Changing a minibinder for a Nonlabens DUF4174 protein

The target is a DUF4174 domain-containing protein from Nonlabens.

Target sequence: MTSSQTIEKHRWENRILLVISEENNSNEEYSNQLQVINDSLEGYTERKLIVYTVLPNKYRLLGITTNQEANWIKNSKLYSTYNENKKPFKVVLIGLDGGVKEERNAAISSEELFAIIDGMPMRRSELNRK

Starting binder sequence: SLSIEEKYNQRKEIAEFLAEYPEFREDAEEMLKKMEELKSKGKLDKEIFEKIKKEFDKFMKELRKMGGKPFNI

The two are predicted to dock like this:
């Protein structure tokens, strides 16, 4: 099973933020990113933005961005695909088309993340309609 | 978490967006017509939606092949 299958099931439905960390609970950027997400849930919902937390050998849909409780899924391909250089922390924004739109090795504020998304032509078209 | 209707409507919105561009308009309008025809078969259930999803995925793949880069979406 490939990492693209995990992303593909959300194609055309959701934008995705991958929050990638080398270790569970040991990375300050990881903790900061989770706090930022928790403080901005309405903005995530409005933009159809869901979050996956990704560790070297497992990933999980972050339940606070959905109505479903999610379990860890054993998988090493998602991490290796999106964090080839094995940075301690990485965030990756994936658009509705499944393409990478933004990537950085530090937590991203909701203000900056939403500005990136709101600048996309499809998002601007959504905002201009009734 | 998205309902079947919401998944349908999101795809409809994408096609409508693409129809605003002359290079995609004919294909996007044909896709919209096909989606509505499939939906109108009485109820938008899981089986009907899967047919719509397959047609939509094919439509988007063909747009990529036409040499246009996907819009930043």
């Amino acid at each position: 099973m490939t990492s693209s299958q995990t992303i593909e099931k959300h194609r055309w439905e959701n934008r995705i933020l991958l929050v990638i960390s080398e270790e569970n609970n040991s990375n300050e950027e990881y903790s900061n990113q989770l706090q930022v997400i928790n403080d901005s849930l309405e903005g995530y919902t409005e933009r159809k933005l869901i979050v996956y937390t990704v560790l070297p050998n497992k990933y999980r849909l972050l339940g606070i961005t959905t109505n479903q409780e999610a379990n860890w899924i054993k998988n090493s391909k998602l991490y290796s695909t999106y964090n080839e250089n094995k940075k301690p922390f990485k965030v990756v924004l994936i658009g509705l088309d499944g393409g990478v739109k933004e990537e950085r090795n530090a937590a991203i504020s909701s203000e900056e993340l939403f500005a990136i998304i709101d600048g996309m032509p499809m998002r601007r078209s959504e905002l201009n309609r009734k | 978490s998205l309902s079947i209707e919401e998944k349908y409507n999101q795809r409809k919105e994408i096609a409508e967006f693409l129809a605003e561009y002359p290079e995609f308009r004919e294909d996007a309008e044909e896709m919209l017509k096909k989606m509505e025809e499939l939906k109108s078969k009485g109820k938008l259930d899981k089986e009907i939606f899967e047919k719509i999803k397959k047609e939509f995925d094919k439509f988007m793949k063909e747009l990529r092949k036409m040499g246009g880069k996907p819009f930043n979406i």

All structures and binding effects here are predictions from computer models of the interface, not measurements.

1. What does I14Y + F17R do to the starting design, where Ile14 rests on target Trp12 and Met122, and Phe17 on target Pro121, Met122 and Ser125? Result: Predicted binding is greatly reduced, and no reliable pose emerges. Added bulk and charge may both disturb this largely nonpolar patch. The start remains the working design.

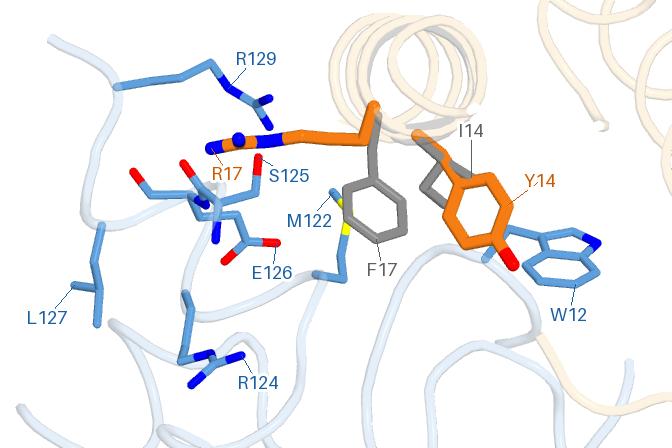
I14Y + F17R laid onto the earlier pose near target Trp12, Met122 and Ser125, with old side chains gray, new ones orange and target residues blue. Dashes in these pictures mark polar contacts in a single prediction; the discussion ignores those that don't recur across predictions.

2. What follows from K7Y + I14L, given that Lys7 touches target Glu13 and Ile14 meets target Trp12 and Met122? Result: Computed binding goes down sharply, with no trustworthy placement. Leucine is just as nonpolar as isoleucine, so shape may matter at 14, though Tyr7 could also be responsible.

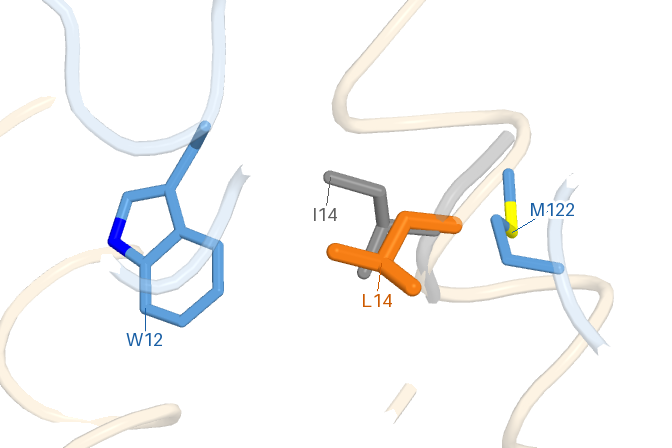
I14L laid onto the earlier pose beside target Trp12 and Met122.

3. How does R11H + F17Y + F49L fare? Binder Arg11 forms a salt bridge with target Glu13, which Phe49 only grazes, and Phe17 lies against the target's Pro121 helix. Result: Predicted binding is reduced. Tyr17 keeps its neighbors and Leu49 makes no lasting contact. His11 touches target Trp12 and Glu13 without the bridge. That loss may contribute, although binder Lys53 now pairs with target Glu13.

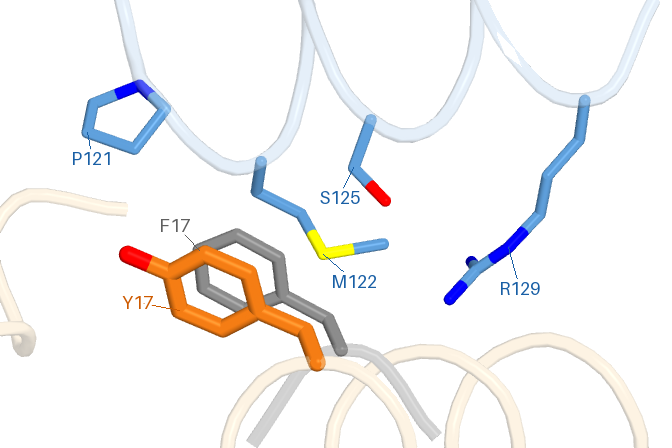
F17Y with target Pro121, Met122, Ser125 and Arg129.

4. What about L2R + F17I + M60W, where Leu2 contacts target Glu13, Phe17 the Pro121 helix, and Met60 target Trp12? Result: Computed binding goes down. Trp60 reaches target Trp12 and Asp97, but Ile17 retains only Pro121. Arg2 sits near the similarly charged target Lys48, which binder Gln10 no longer holds. Thinner packing and repulsion are both plausible causes.

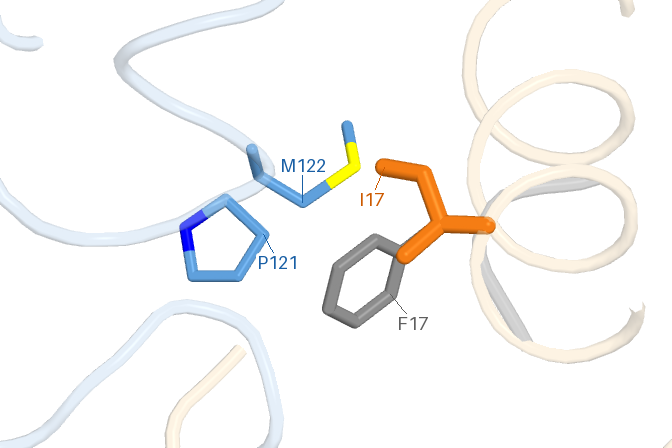
F17I near target Pro121 and Met122, with the old binder laid onto the new pose.

5. What happens with L2M + F17H + F56H? Leu2 touches target Glu13, Phe17 covers target Pro121, Met122 and Ser125, and Phe56 leans on target Trp12. Result: There is a large drop in computed binding, and the pose is uncertain. Making two rings more polar at once may weaken the nonpolar contact, but neither histidine can be blamed individually.

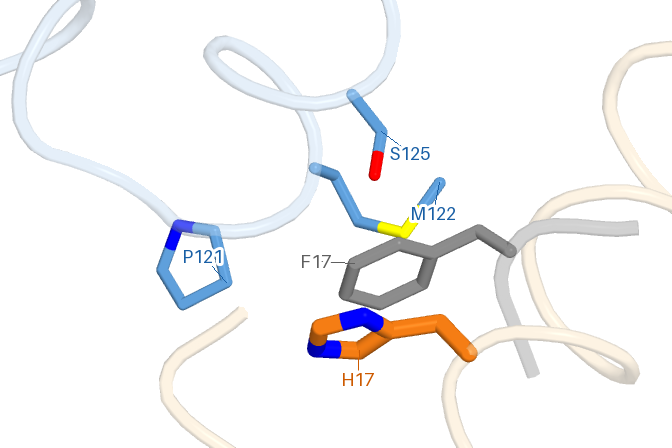
F17H beside target Pro121, Met122 and Ser125.

6. What is the effect of I14G + R64K + N72Y? Ile14 contacts target Trp12 and Met122, Arg64 pairs with target Asp97 close to target Arg11, and Asn72 touches target Pro121. Result: Predicted binding is much reduced, leaving no dependable pose. Glycine removes a packing side chain and tends to loosen helices, making it a likely contributor.

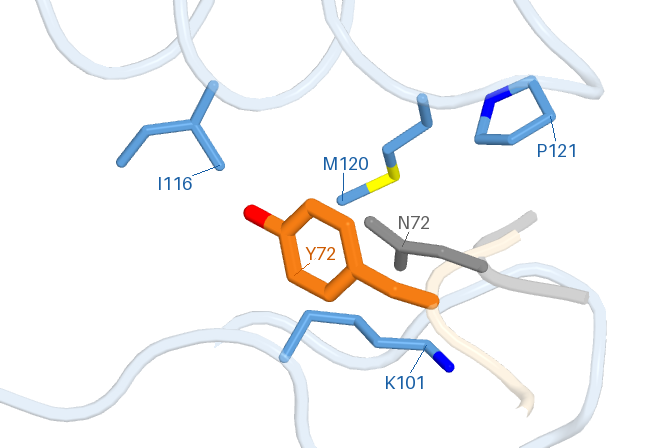
N72Y among target Lys101, Ile116, Met120 and Pro121.

7. Where does R11Q + I14V lead, with binder Arg11 bridging to target Glu13 and Ile14 sitting on target Trp12 and Met122? Result: Computed binding goes far down, and the binder cannot be placed with confidence. Glutamine lacks the charge and valine is a carbon shorter, so neighboring contacts may weaken together.

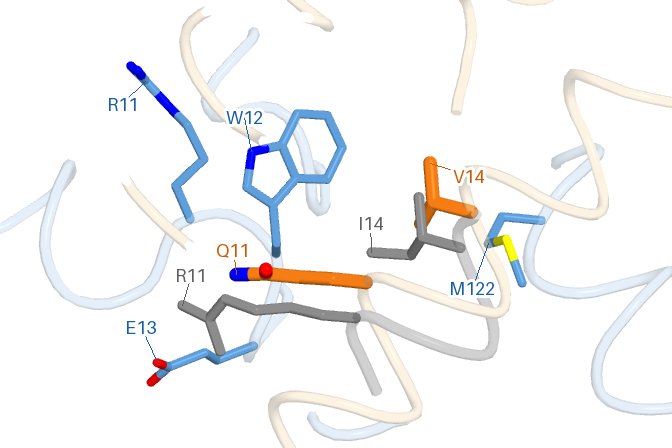
R11Q + I14V with target Arg11, Trp12, Glu13 and Met122.

8. How does the design respond to R11K + F17Q + N72K? Binder Arg11 pairs with target Glu13, while Phe17 and Asn72 both touch target Pro121. Result: Predicted binding is heavily reduced, without a credible pose. Lysine preserves the charge at 11 but not arginine's hydrogen-bonding geometry, and glutamine offers no ring at 17. Either might matter.

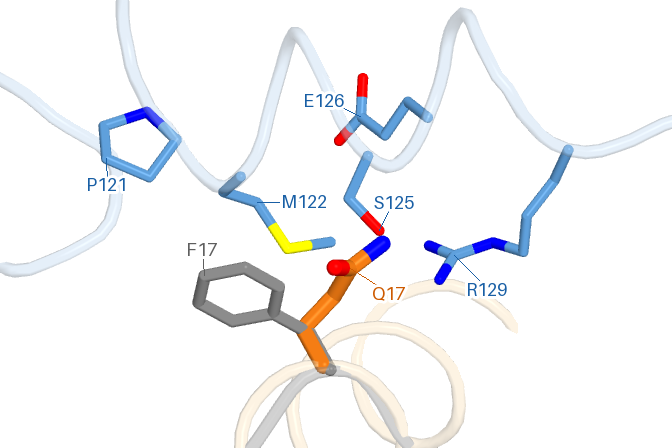
F17Q laid onto the earlier pose by target Pro121, Met122 and Ser125.

9. What comes of K7I + R64I + N72S, where Lys7 meets target Glu13, Arg64 bridges to target Asp97, and Asn72 contacts target Pro121? Result: Computed binding goes down. Ile7 still touches target Glu13, though Leu2 no longer does. Ile64 gives up the bridge and rests on target Trp12, and Ser72 meets target Met120 and Pro121. These contacts leave the cause unclear.

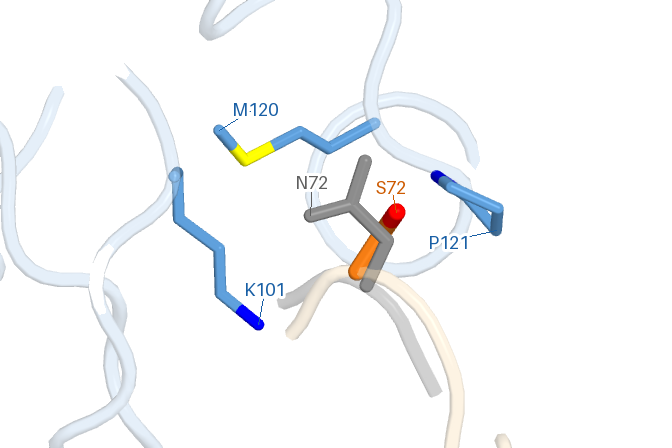
N72S near target Lys101, Met120 and Pro121.

10. What does R64Q do alone? Binder Arg64 is attracted to target Asp97 but lies near the positive target Arg11. Result: Predicted binding is improved, and this variant becomes the working design. Gln64 loses the salt bridge and hydrogen-bonds to target Arg11. Relief from repulsion probably outweighs the lost charge pair.

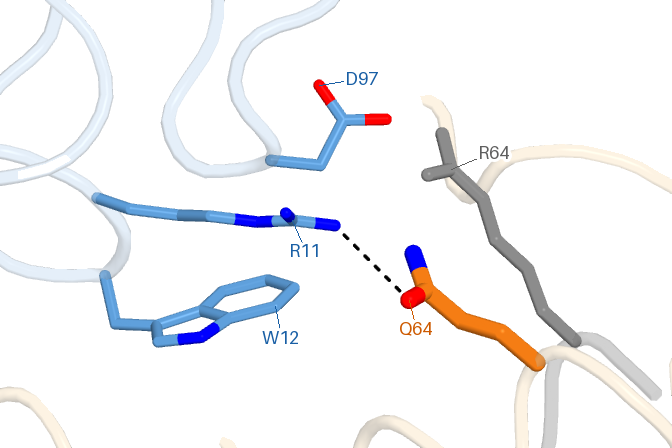
R64Q with target Arg11, Trp12 and Asp97.

11. How does L2N + Q10E + R11N compare? Leu2 and binder Arg11 contact target Glu13, and Gln10 hydrogen-bonds to target Lys48. Result: Computed binding goes down steeply, with no convincing pose. Glutamate might suit Lys48, but adding an acid while removing an arginine probably makes this face less welcoming to target Glu13.

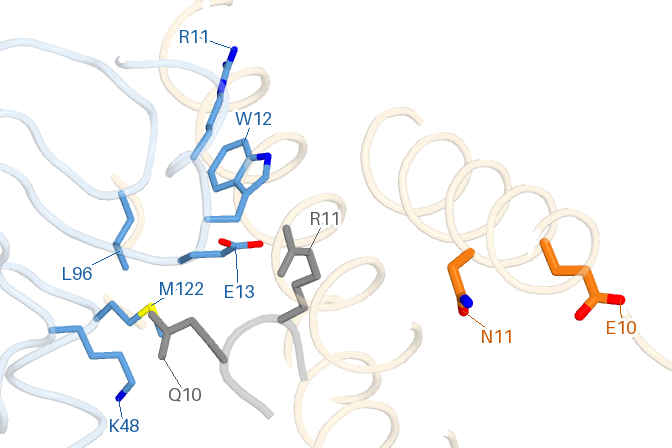
Q10E + R11N laid onto the earlier pose near target Trp12, Glu13 and Lys48.

12. What happens with K7I + E20V? Lys7 touches target Glu13, while Glu20 hydrogen-bonds to target Ser125 and forms a salt bridge with target Arg129. Result: Predicted binding is greatly reduced, and the placement is unreliable. Valine can make neither polar link. Since Ile7 allowed a pose in variant 9, Val20 is the likelier culprit.

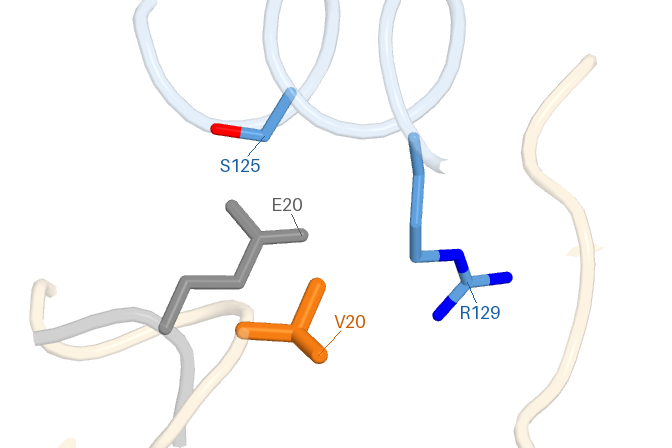
E20V beside target Ser125 and Arg129.

13. What about I14P + D57Q, where Ile14 nestles against target Trp12 and Met122, and Asp57 just brushes Trp12? Result: Computed binding goes down by a wide margin, and no firm pose is found. Proline cannot donate a backbone hydrogen bond and may distort the binder's first helix.

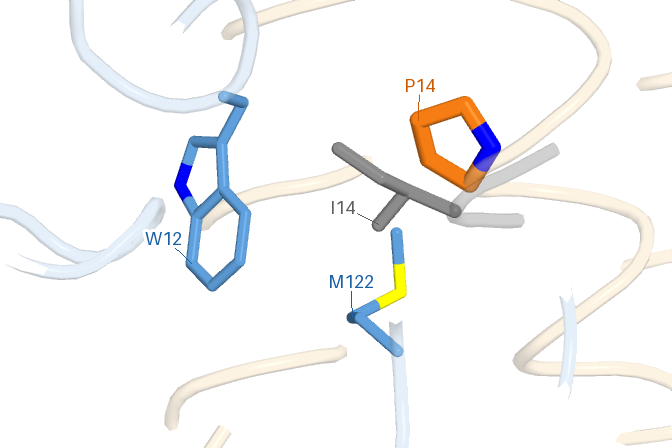
I14P with target Trp12 and Met122.

14. What does I4L do, given that binder Ile4 has no consistent contact with the target? Result: Predicted binding is essentially unchanged. Leu4 also stays clear, which probably explains why this conservative change matters so little. It is not carried forward.

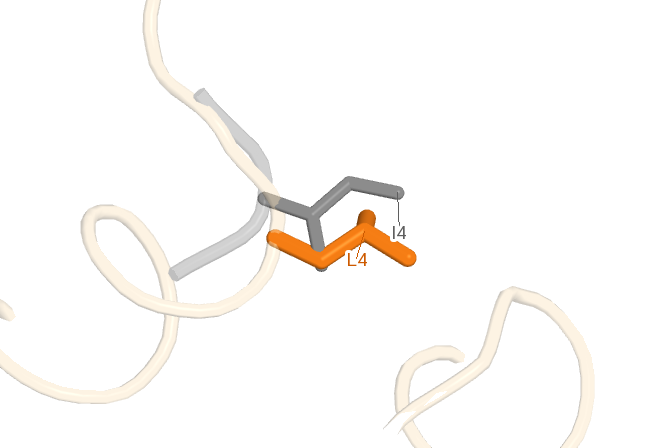
I4L, with no target residue close enough to be drawn.

15. What follows from R11K + E20V + M60E? Binder Arg11 and Met60 touch target Trp12, and Arg11 and Glu20 bridge to target Glu13 and Arg129, respectively. Result: Predicted binding is sharply reduced, with no reliable arrangement. An acid at 60 seems a poor partner for tryptophan, but the other two changes also appeared in variants that lost their pose.

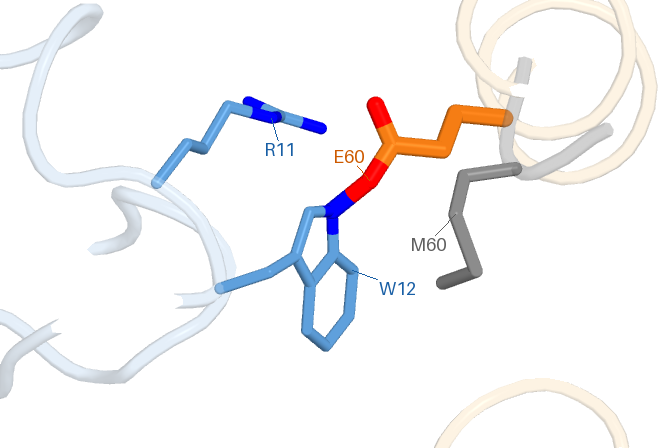
M60E near target Arg11 and Trp12.

16. How does Q64H + I73K fare? Gln64 hydrogen-bonds to target Arg11, and the terminal Ile73 lies among target Trp12, Leu96, Asp97 and Met122. Result: Computed binding goes down a long way. His64 only skims target Asp97, while Lys73 leaves the site and grazes target Lys101, Met120 and Pro121. A charged side chain probably cannot replace this nonpolar anchor.

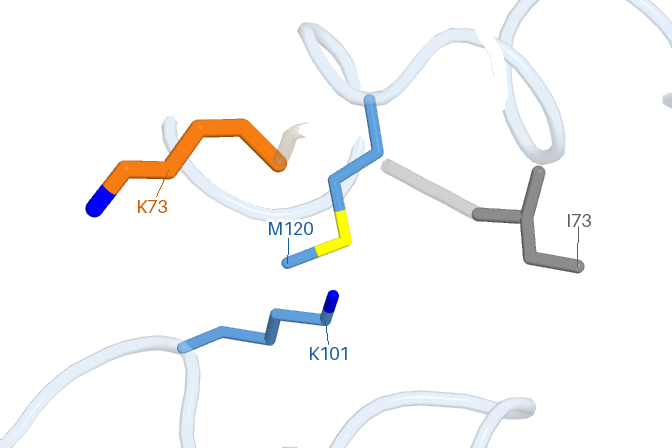
I73K near target Lys101 and Met120, with the old binder laid onto the new pose.

17. What is the effect of Q10R + I73F, where Gln10 bonds to target Lys48 and Ile73 sits among target Trp12, Leu96, Asp97 and Met122? Result: Computed binding goes up, making this the working design. Arg10 hydrogen-bonds to the backbone of target Glu13 and pairs with target Glu126, despite approaching target Arg15. Phe73 keeps the same packing partners and forms a backbone hydrogen bond with Leu96. Binder Glu16 and Asn72 gain links to target Arg129 and Lys101. The added polar contacts may explain the gain, but the two changes are not separated.

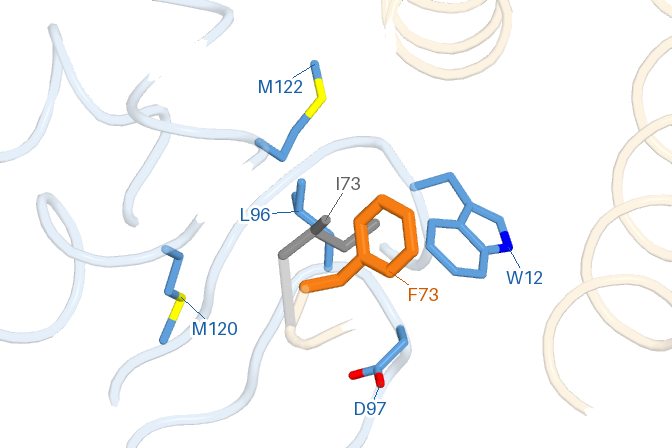
I73F among target Trp12, Leu96, Asp97, Met120 and Met122.

18. What does Q64L do, now that Gln64 only lightly touches target Trp12 and Asp97? Result: Predicted binding is about the same, so Gln64 stays. Leu64 rests on Trp12. This suggests that shedding the positive charge matters more here than glutamine's ability to hydrogen-bond.

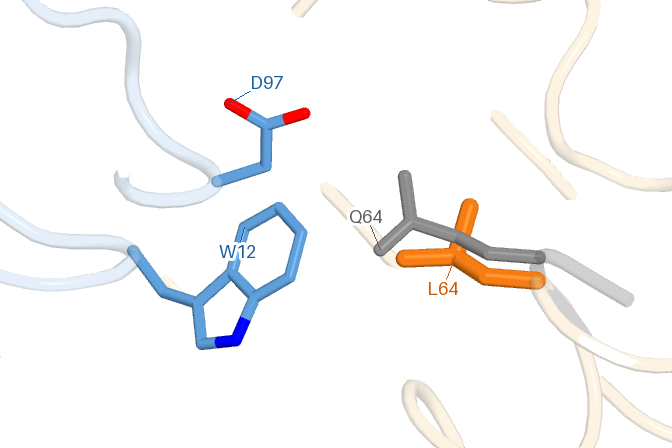
Q64L with target Trp12 and Asp97.

19. What comes of F17H + F71L + F73I? Phe17 covers target Pro121, Met122 and Ser125, Phe71 grazes target Asp97, and Phe73 lies by target Trp12 and Leu96. Result: Predicted binding is improved, and all three changes are kept. His17 preserves the packing and adds a hydrogen bond to Ser125, while Leu71 and Ile73 retain their predecessors' contacts. Arg10 loses its bridge to target Glu126, and binder Glu13 gains one to target Lys48. The histidine's bond may help, though it is not isolated. Its presence here suggests that variant 5 suffered from the accompanying changes or the earlier background.

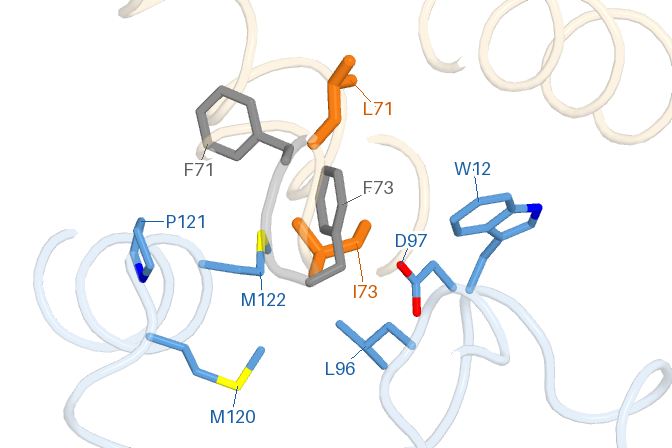
F71L + F73I near target Trp12, Leu96, Asp97 and Met122.

Variant 19 is the best design overall. It carries Q10R + F17H + R64Q + F71L, with isoleucine restored at 73. Its modelled interface is confident, and its predicted binding is greatly improved over the start.

Final binder sequence: SLSIEEKYNRRKEIAEHLAEYPEFREDAEEMLKKMEELKSKGKLDKEIFEKIKKEFDKFMKELQKMGGKPLNI

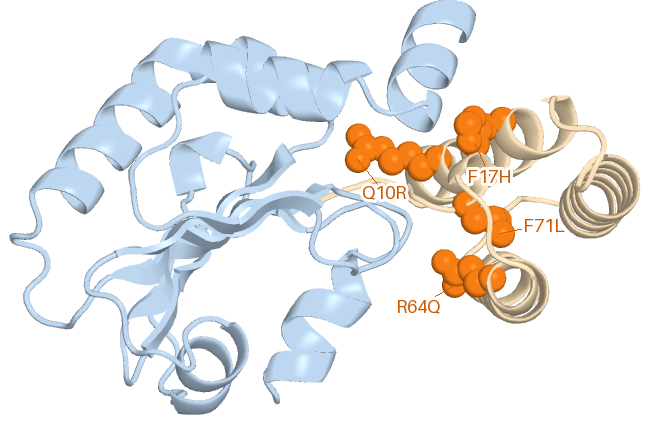
The whole final complex, with the target pale blue, the binder pale orange and side chains that differ from the start as orange spheres.

The predictions favor nonpolar cover for target Trp12, supplied by binder Ile14, Phe56, Met60 and a hydrophobic residue at 73, with 14 and 73 also reaching target Met122. Both isoleucine and phenylalanine fit at 73. Every variant replacing Ile14 loses its pose, though each has other changes too. Position 17 suits a ring against target Pro121 and Met122, with histidine also able to bond to Ser125.

Around this core, the models favor arginines at binder positions 10 and 11 facing target Glu13, acids at 13 and 16 facing target Lys48 and Arg129, and keeping Glu20. Position 64 does well with neutral glutamine or leucine. They disfavor positive charge beside target Arg11, charged side chains in the nonpolar patch, and glycine or proline at 14.